Q: What are the target and the starting binder?

A: The target is the nucleotide-binding protein PINc from the Microgenomates group: MAGIIRVILDTNVLISGLFGIKNSASAKILIAVRNQKFILVNSPEILEEIAEVINRERIVKITKMNKAERKKFMEELIGRSEVTSGRKLSKSGGRDEKDDKFLACAYEAHADYIVTGDKDLLVLKEYGYTKIVSPKEFTEFMSL

The binder is a 64-residue minibinder: MSEEEKAEAAKEVRKKPPYKLIIVEDDLEEQLKKNGGDLKKAIRKIETRIALQLIKILREVENN

Folding the sequences together gives this model.
Amino acid sequence: MAGIIRVILDTNVLISGLFGIKNSASAKILIAVRNQKFILVNSPEILEEIAEVINRERIVKITKMNKAERKKFMEELIGRSEVTSGRKLSKSGGRDEKDDKFLACAYEAHADYIVTGDKDLLVLKEYGYTKIVSPKEFTEFMSL
Amino acid sequence: MSEEEKAEAAKEVRKKPPYKLIIVEDDLEEQLKKNGGDLKKAIRKIETRIALQLIKILREVENN
Repeated sequence: MAGIIRVILDTNVLISGLFGIKNSASAKILIAVRNQKFILVNSPEILEEIAEVINRERIVKITKMNKAERKKFMEELIGRSEVTSGRKLSKSGGRDEKDDKFLACAYEAHADYIVTGDKDLLVLKEYGYTKIVSPKEFTEFMSL
Repeated sequence: MSEEEKAEAAKEVRKKPPYKLIIVEDDLEEQLKKNGGDLKKAIRKIETRIALQLIKILREVENN
């Protein structure tokens, strides 16, 4: 049997899973993270972005998570993650540079998938060994 | 960070982390160069840096 896959989640995919939208692809993916269906990979840069986004007033109003709940979520997320020690940007230029953290993390960790709704990433289809797929495509692949 | 916060972070760094660290080759090469080829010391330096970054992230979540 093939080993368990390594997956990077775009920040928006991860945070959208907290919105309480039943049966959304992002909600199913977040459940799969909690059930350890795949190895979640992060970097300090990605984790910093998640922390910034989860604290946004608009996001807090949607999730209804208080400070203690947001900290507990981040602690549990870190504890479930394999974390890369750095970042190596293989390419930039012409693309939205803020997405480069996901490509760098994928390269550094030899990730199997990046899951994203970002069309600028999706158009690449792959990056080295890493496949770039939408949340819907990923849930279909994983039978979620 | 205050001196009190730095001291508390140092205690937290010495604990075994709850995550698995993927050490990037470029980071290891840099730390080996800085530490005279001492592999254990280079790895420890990387582990400490990452632990401190993550502790800072968690404190920033709590403070907002």

Q: Where do they meet?

A: The binder's strand, K20 to I22, pairs with the target's strand at S81 to S85. The binder's third helix lies across target helices bearing P44, L47, M74 and I78. All structures and outcomes here are computed predictions, not measurements.

Q: Binder strand residue I22 touches target E82, T84 and A109, and forms backbone hydrogen bonds with V83 and S85. Would I22P hurt the grip?

A: Yes, predicted binding is far weaker, and no reliable pose emerges. Proline lacks a backbone NH, so it probably breaks the strand pairing.

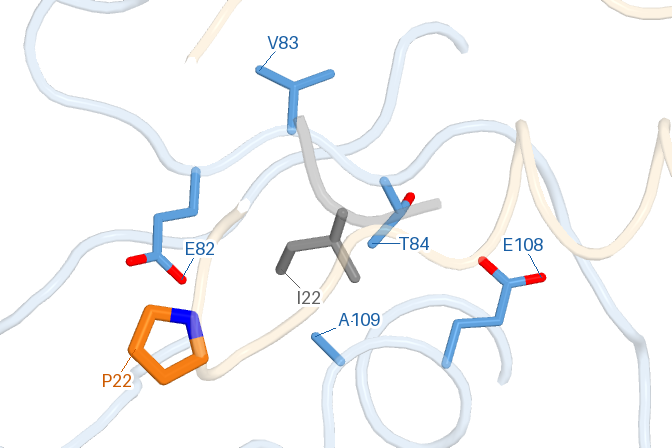
I22P laid onto the earlier pose near target E82, V83, T84 and A109, with the old side chain gray, the new one orange and target residues blue. In every panel, a dashed line is a polar contact in that particular model; the discussion ignores those that don't recur across predictions.

Q: I46, in the binder's third helix, only grazes target S85. How does I46G compare with the working design?

A: It probably underperforms by a wide margin, with no dependable placement. Glycine may destabilize the helix and remove support within the binder.

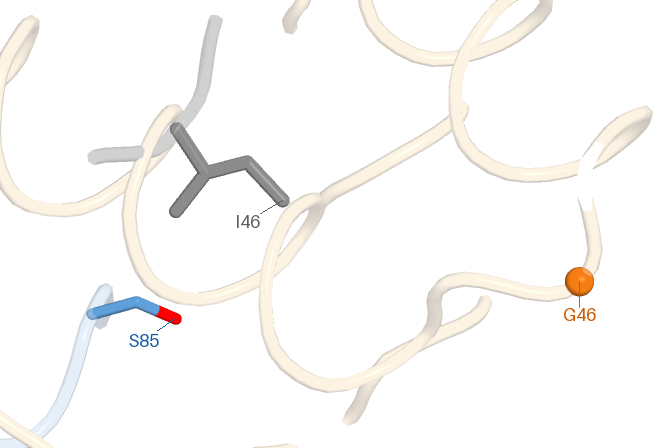
I46G laid onto the earlier pose beside target S85.

Q: Binder loop residue V24 touches target G86 and E108, and its backbone bonds to S85. Would you expect V24I with I46V to loosen the hold?

A: Yes, the predicted hold loosens. Both positions keep their contacts, so these don't explain the loss, and neither mutation can be singled out.

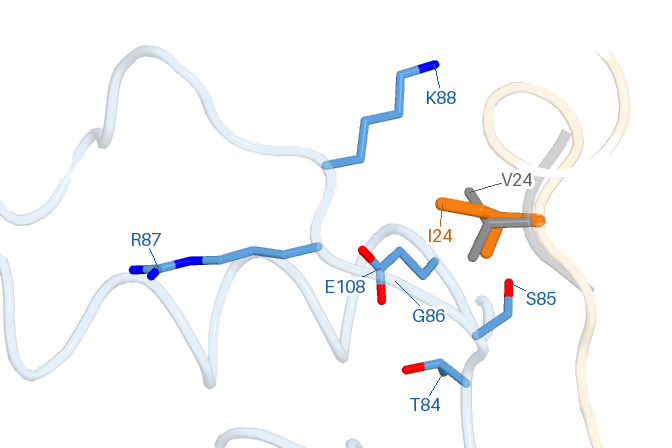
V24I near target S85, G86 and E108.

Q: Binder loop residue I23 just brushes target S85. Is binding worse or better with I23T?

A: Far worse in the prediction, which finds no convincing pose. Isoleucine's hydrophobic bulk may hold the binder's loop in shape, a job that smaller, polar threonine would do poorly.

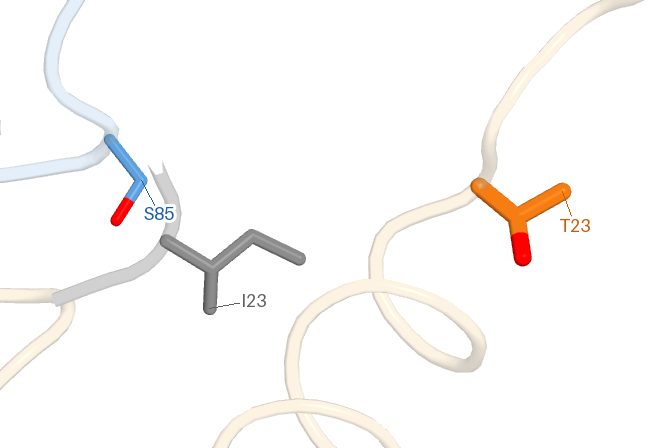
I23T laid onto the earlier pose beside target S85.

Q: N35, in the binder's second helix, has no lasting target contact. In which direction does N35S push binding?

A: Predicted binding stays about where it is. Serine also stays clear of the target, and the working design keeps N35.

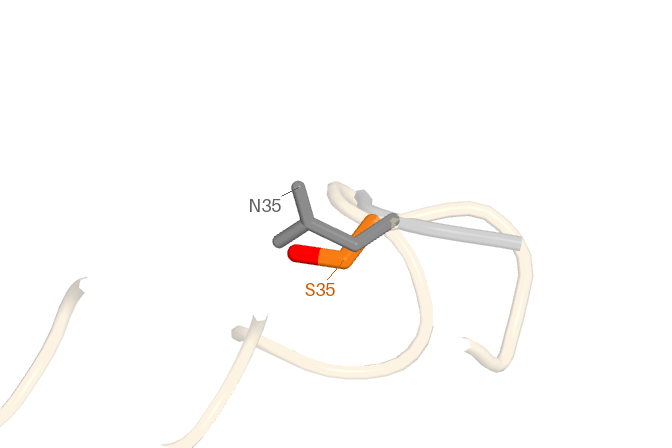
N35S, with no target residue close enough to draw.

Q: Binder loop residue Y19 rests against target I78 and V83. How does Y19V alter recognition?

A: Predicted recognition is essentially unchanged, so Y19 stays. Valine reaches the same pair, suggesting that a smaller hydrophobic group suffices. Binder K20 loses its backbone bond to target S81, L21 trades S85 for V83, and I57 gains P44.

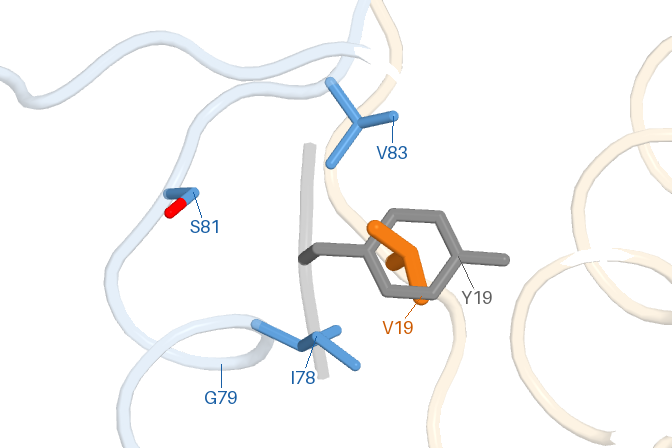
Y19V near target I78 and V83.

Q: Binder E60, in the third helix, sits near the like-charged target E48. Would E60M hurt the grip, together with V24A in the loop beside target G86 and E108?

A: No, predicted binding holds roughly steady, and neither is kept. M60 touches target E48, A51 and E52 and forms a backbone bond to N55, while A24 loses G86 but keeps its bond to S85. The effects may cancel, or both may be small.

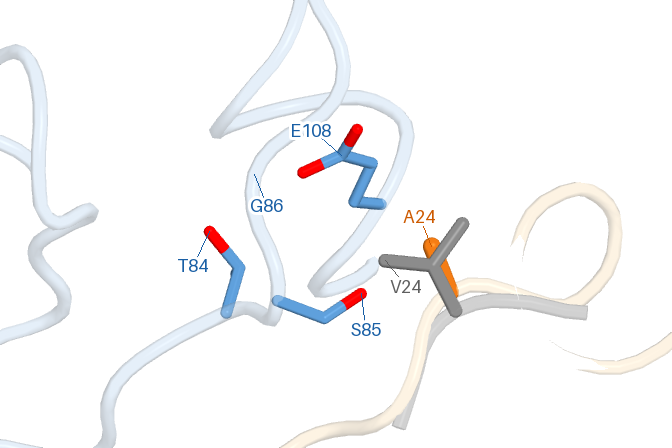
V24A near target S85, G86 and E108.

Q: Binder V61, in the third helix, meets target A51, R70 and K71, and the terminal N64 touches N55. How does V61I with N64D compare?

A: It probably underperforms the working design. I61 adds target M74, while D64 leaves N55 and only skims K67. Crowding at 61 or the lost N55 contact could be responsible.

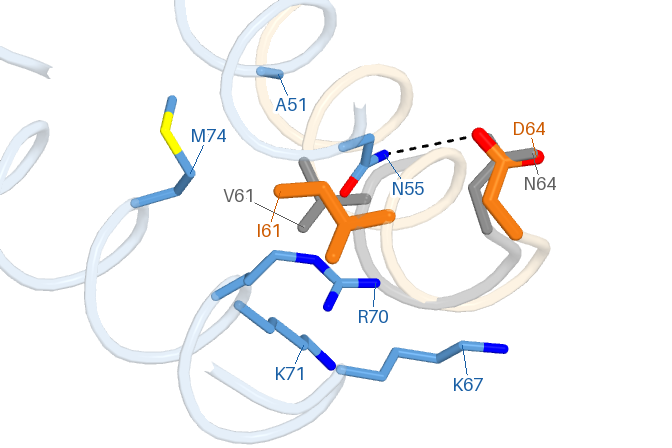
V61I and N64D near target A51, N55, K67, R70, K71 and M74.

Q: Binder loop residue P17 has no stable target contact, and I50, in the third helix, touches target S85. Would P17V with I50V loosen the hold?

A: No, the predicted hold tightens, and this variant becomes the working design. V17 reaches target E75 and I78, and V50 retains S85. Binder K16 gains a salt bridge to E75, though it also nears the like-charged K71, and I57 picks up P44. Replacing proline may let the loop settle against the target, but neither mutation is tested alone.

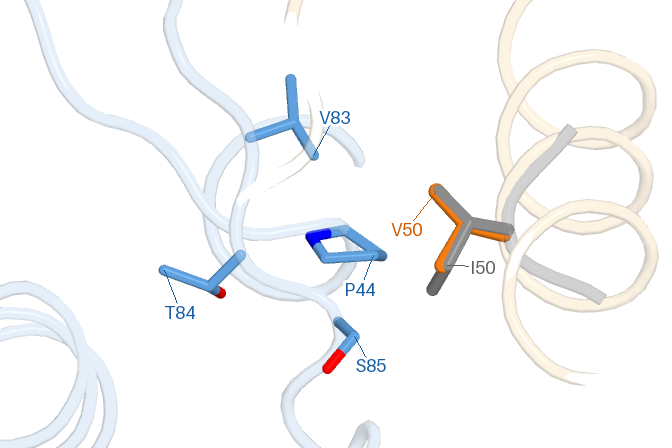
I50V near target P44, V83, T84 and S85.

Q: Binder strand residue L21 and helix residue V50 both touch target S85. Is binding worse or better with L21F and V50T?

A: It is predicted to be far worse. F21 still touches S85, and T50 hydrogen-bonds to its backbone. A bulky ring or a polar group may disturb the packing between the binder's strand and helix.

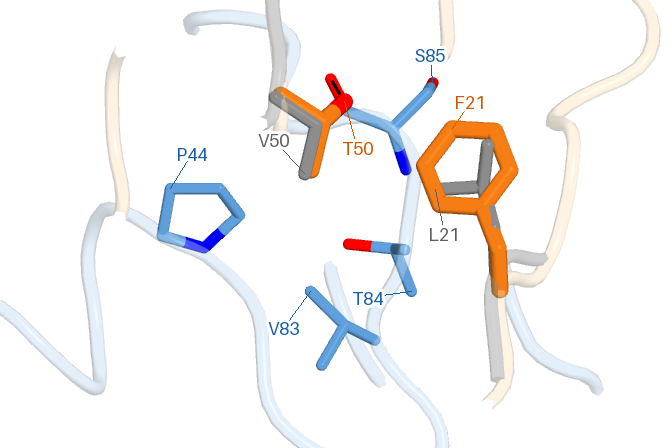
V50T and L21F near target P44, V83, T84 and S85.

Q: R44, in the binder's third helix, makes no regular contact with the target. Which way does R44K push binding?

A: Predicted binding hardly moves, and R44 stays. Lysine preserves the charge and likewise remains off the interface.

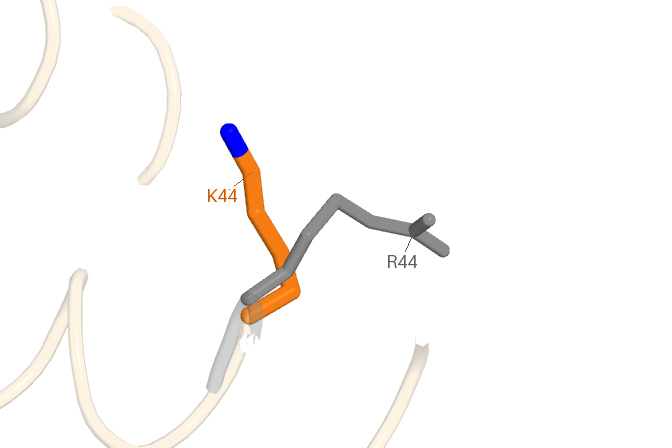
R44K, with no target residue within drawing range.

Q: How does I23N, at the binder loop position that brushes target S85, alter recognition?

A: Predicted recognition worsens sharply. N23 hydrogen-bonds to the backbone of target E108 and A109, but binder I22 and V24 lose their backbone bonds to S85. Together with I23T, this suggests that hydrophobic bulk here keeps the neighboring backbone aligned.

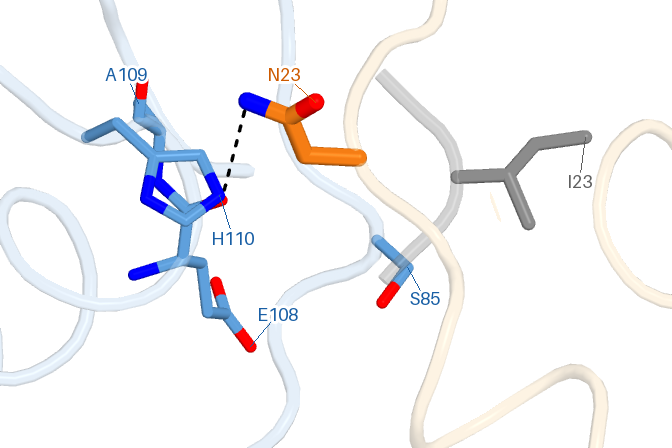
I23N near target S85, E108 and A109.

Q: Binder I22 lies against target E82 and T84, and V50 against S85. Would I22T with V50L hurt the grip?

A: Yes, predicted binding is much weaker. T22 keeps the strand pairing and hydrogen-bonds to E82, L50 shifts to target P44 and V83, and binder K16 loses its salt bridge. Less hydrophobic cover at 22 or extra length at 50 may spoil the fit.

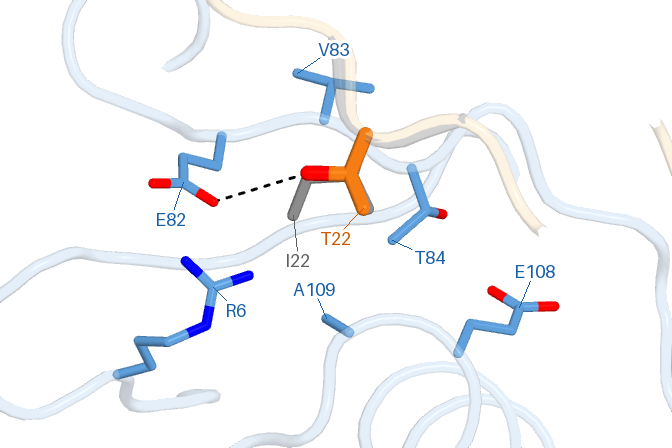
I22T near target E82, V83, T84 and A109.

Q: L58, in the binder's third helix, nestles against target M74, E75 and I78. How does L58Q compare?

A: It probably underperforms the working design. Glutamine retains only I78, and its polar amide likely suits this largely hydrophobic patch less well.

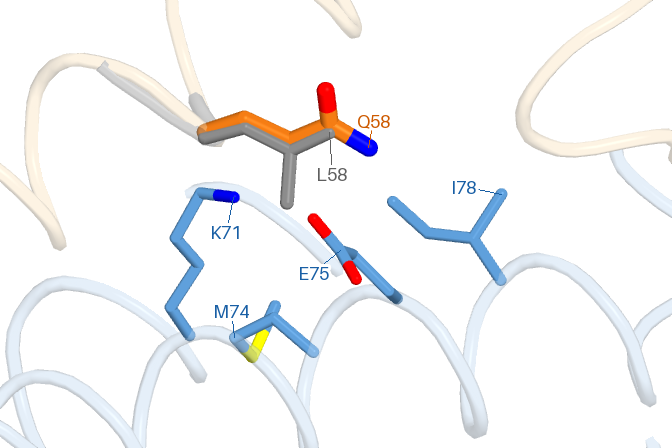
L58Q near target M74, E75 and I78.

Q: Binder I57, in the same helix, covers target P44, L47 and E48. Would I57V loosen the hold when paired with V50L, beside target S85?

A: Yes, the predicted hold loosens greatly. V57 loses P44, and L50 again moves to P44 and V83. Both variants containing L50 fare badly, which makes its length a suspect, though it never appears alone.

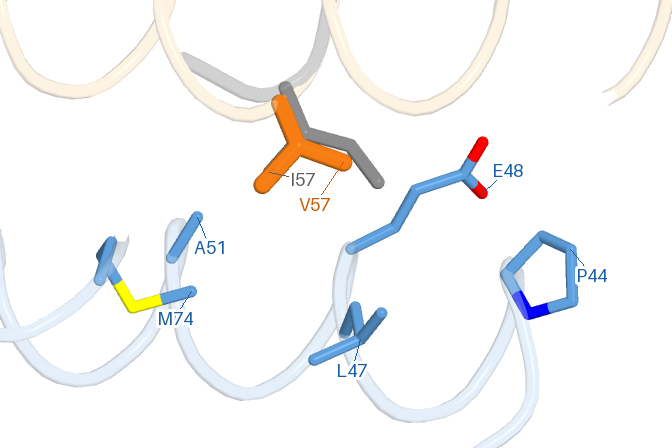
I57V near target P44, L47 and E48.

Q: Binder strand residue K20 touches target E82 and pairs through its backbone with S81 and V83. Is binding worse or better with K20D?

A: Worse, as predicted. Aspartate puts a negative charge beside E82, and the S81 bond disappears. Repulsion and aspartate's poor fit in strands probably both contribute.

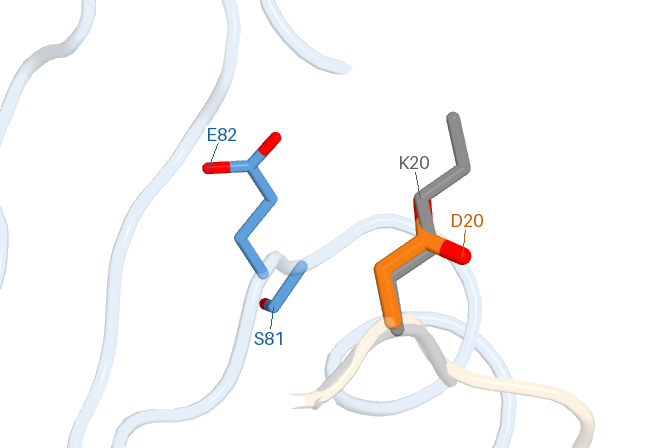
K20D near target S81 and E82.

Q: N63, ending the binder's third helix, makes only glancing contact with target K67. Where does N63S push binding?

A: Predicted binding stays about level, and N63 is retained. Serine's contact is just as slight, so this position seems to contribute little.

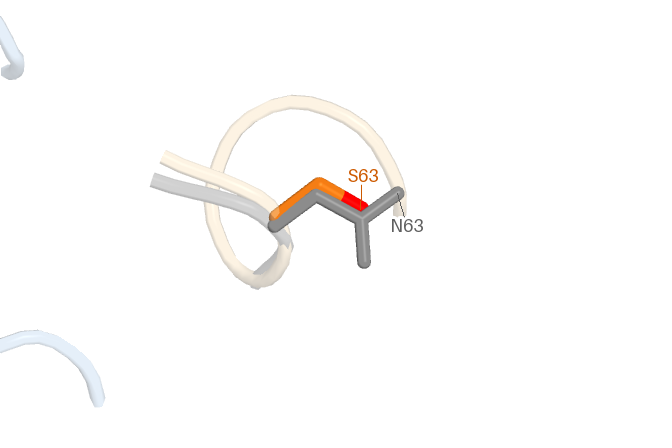
N63S, with no target residue near enough to show.

Q: In the binder's third helix, Q53 touches target P44, and I57 touches P44, L47 and E48. How do Q53L and I57P together alter recognition?

A: Predicted recognition is far worse, with no trustworthy pose. A proline in mid-helix probably distorts this binding surface, leaving the effect of Q53L unknown.

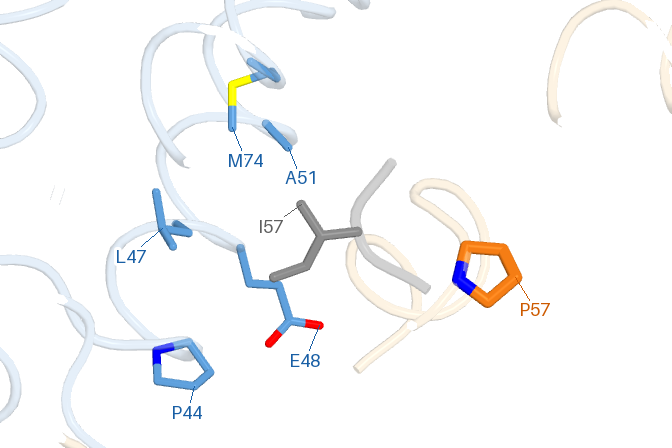
I57P laid onto the earlier pose near target P44, L47 and E48.

Q: V13, in the binder's first helix, has no persistent target contact. Would V13F hurt the grip?

A: No, predicted binding improves, and F13 joins the working design. It makes no steady target contact either, and binder N64 loses a backbone bond to target R70, so contacts don't explain the gain. The ring might improve the binder's internal packing.

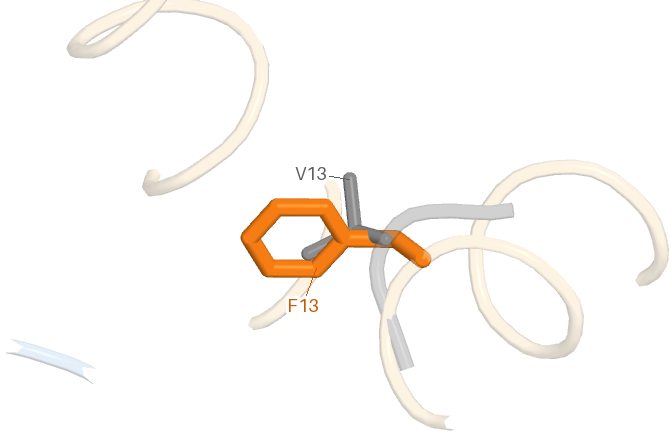
V13F, with no target residue close enough to appear.

Q: Which design comes out best overall?

A: The one carrying V13F, P17V and I50V, predicted to bind far better than the start and with a confidently modelled interface: MSEEEKAEAAKEFRKKVPYKLIIVEDDLEEQLKKNGGDLKKAIRKIETRVALQLIKILREVENN

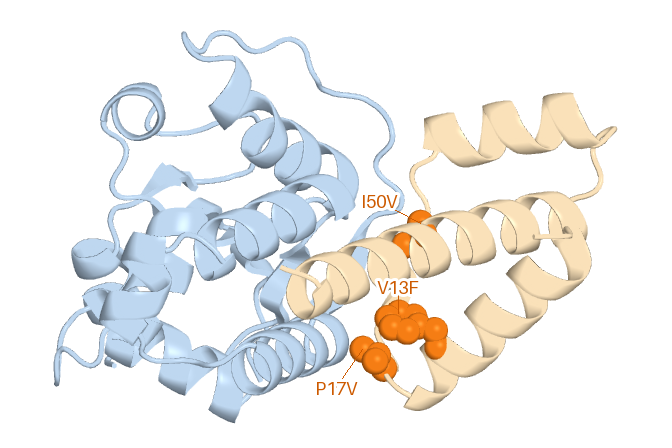
The final complex, with the target pale blue, the binder pale orange and side chains that differ from the start as orange spheres.

Q: What does this target want from a binder?

A: The predictions favor an intact strand at binder positions 20 to 22, paired with target S81, V83 and S85, with lysine over aspartate beside E82 and isoleucine at 22. They also favor an unbroken helix presenting hydrophobic I57, L58 and V61 to the surface around target L47, A51, M74 and I78, with E62 forming a salt bridge to K71.

The best design adds V17 against target I78, K16 paired with E75, and a compact V50 beside S85. Binder F13, I23 and I46 seem to matter despite little or no target contact, probably by supporting the fold, while positions 19, 35, 44 and 63 tolerate the substitutions tried.

The predictions argue against proline in the strand or mid-helix, glycine at 46, polar residues at 23 or 58 and, less certainly, leucine at 50. They also give little reason to trade hydrophobic packing for an extra hydrogen bond.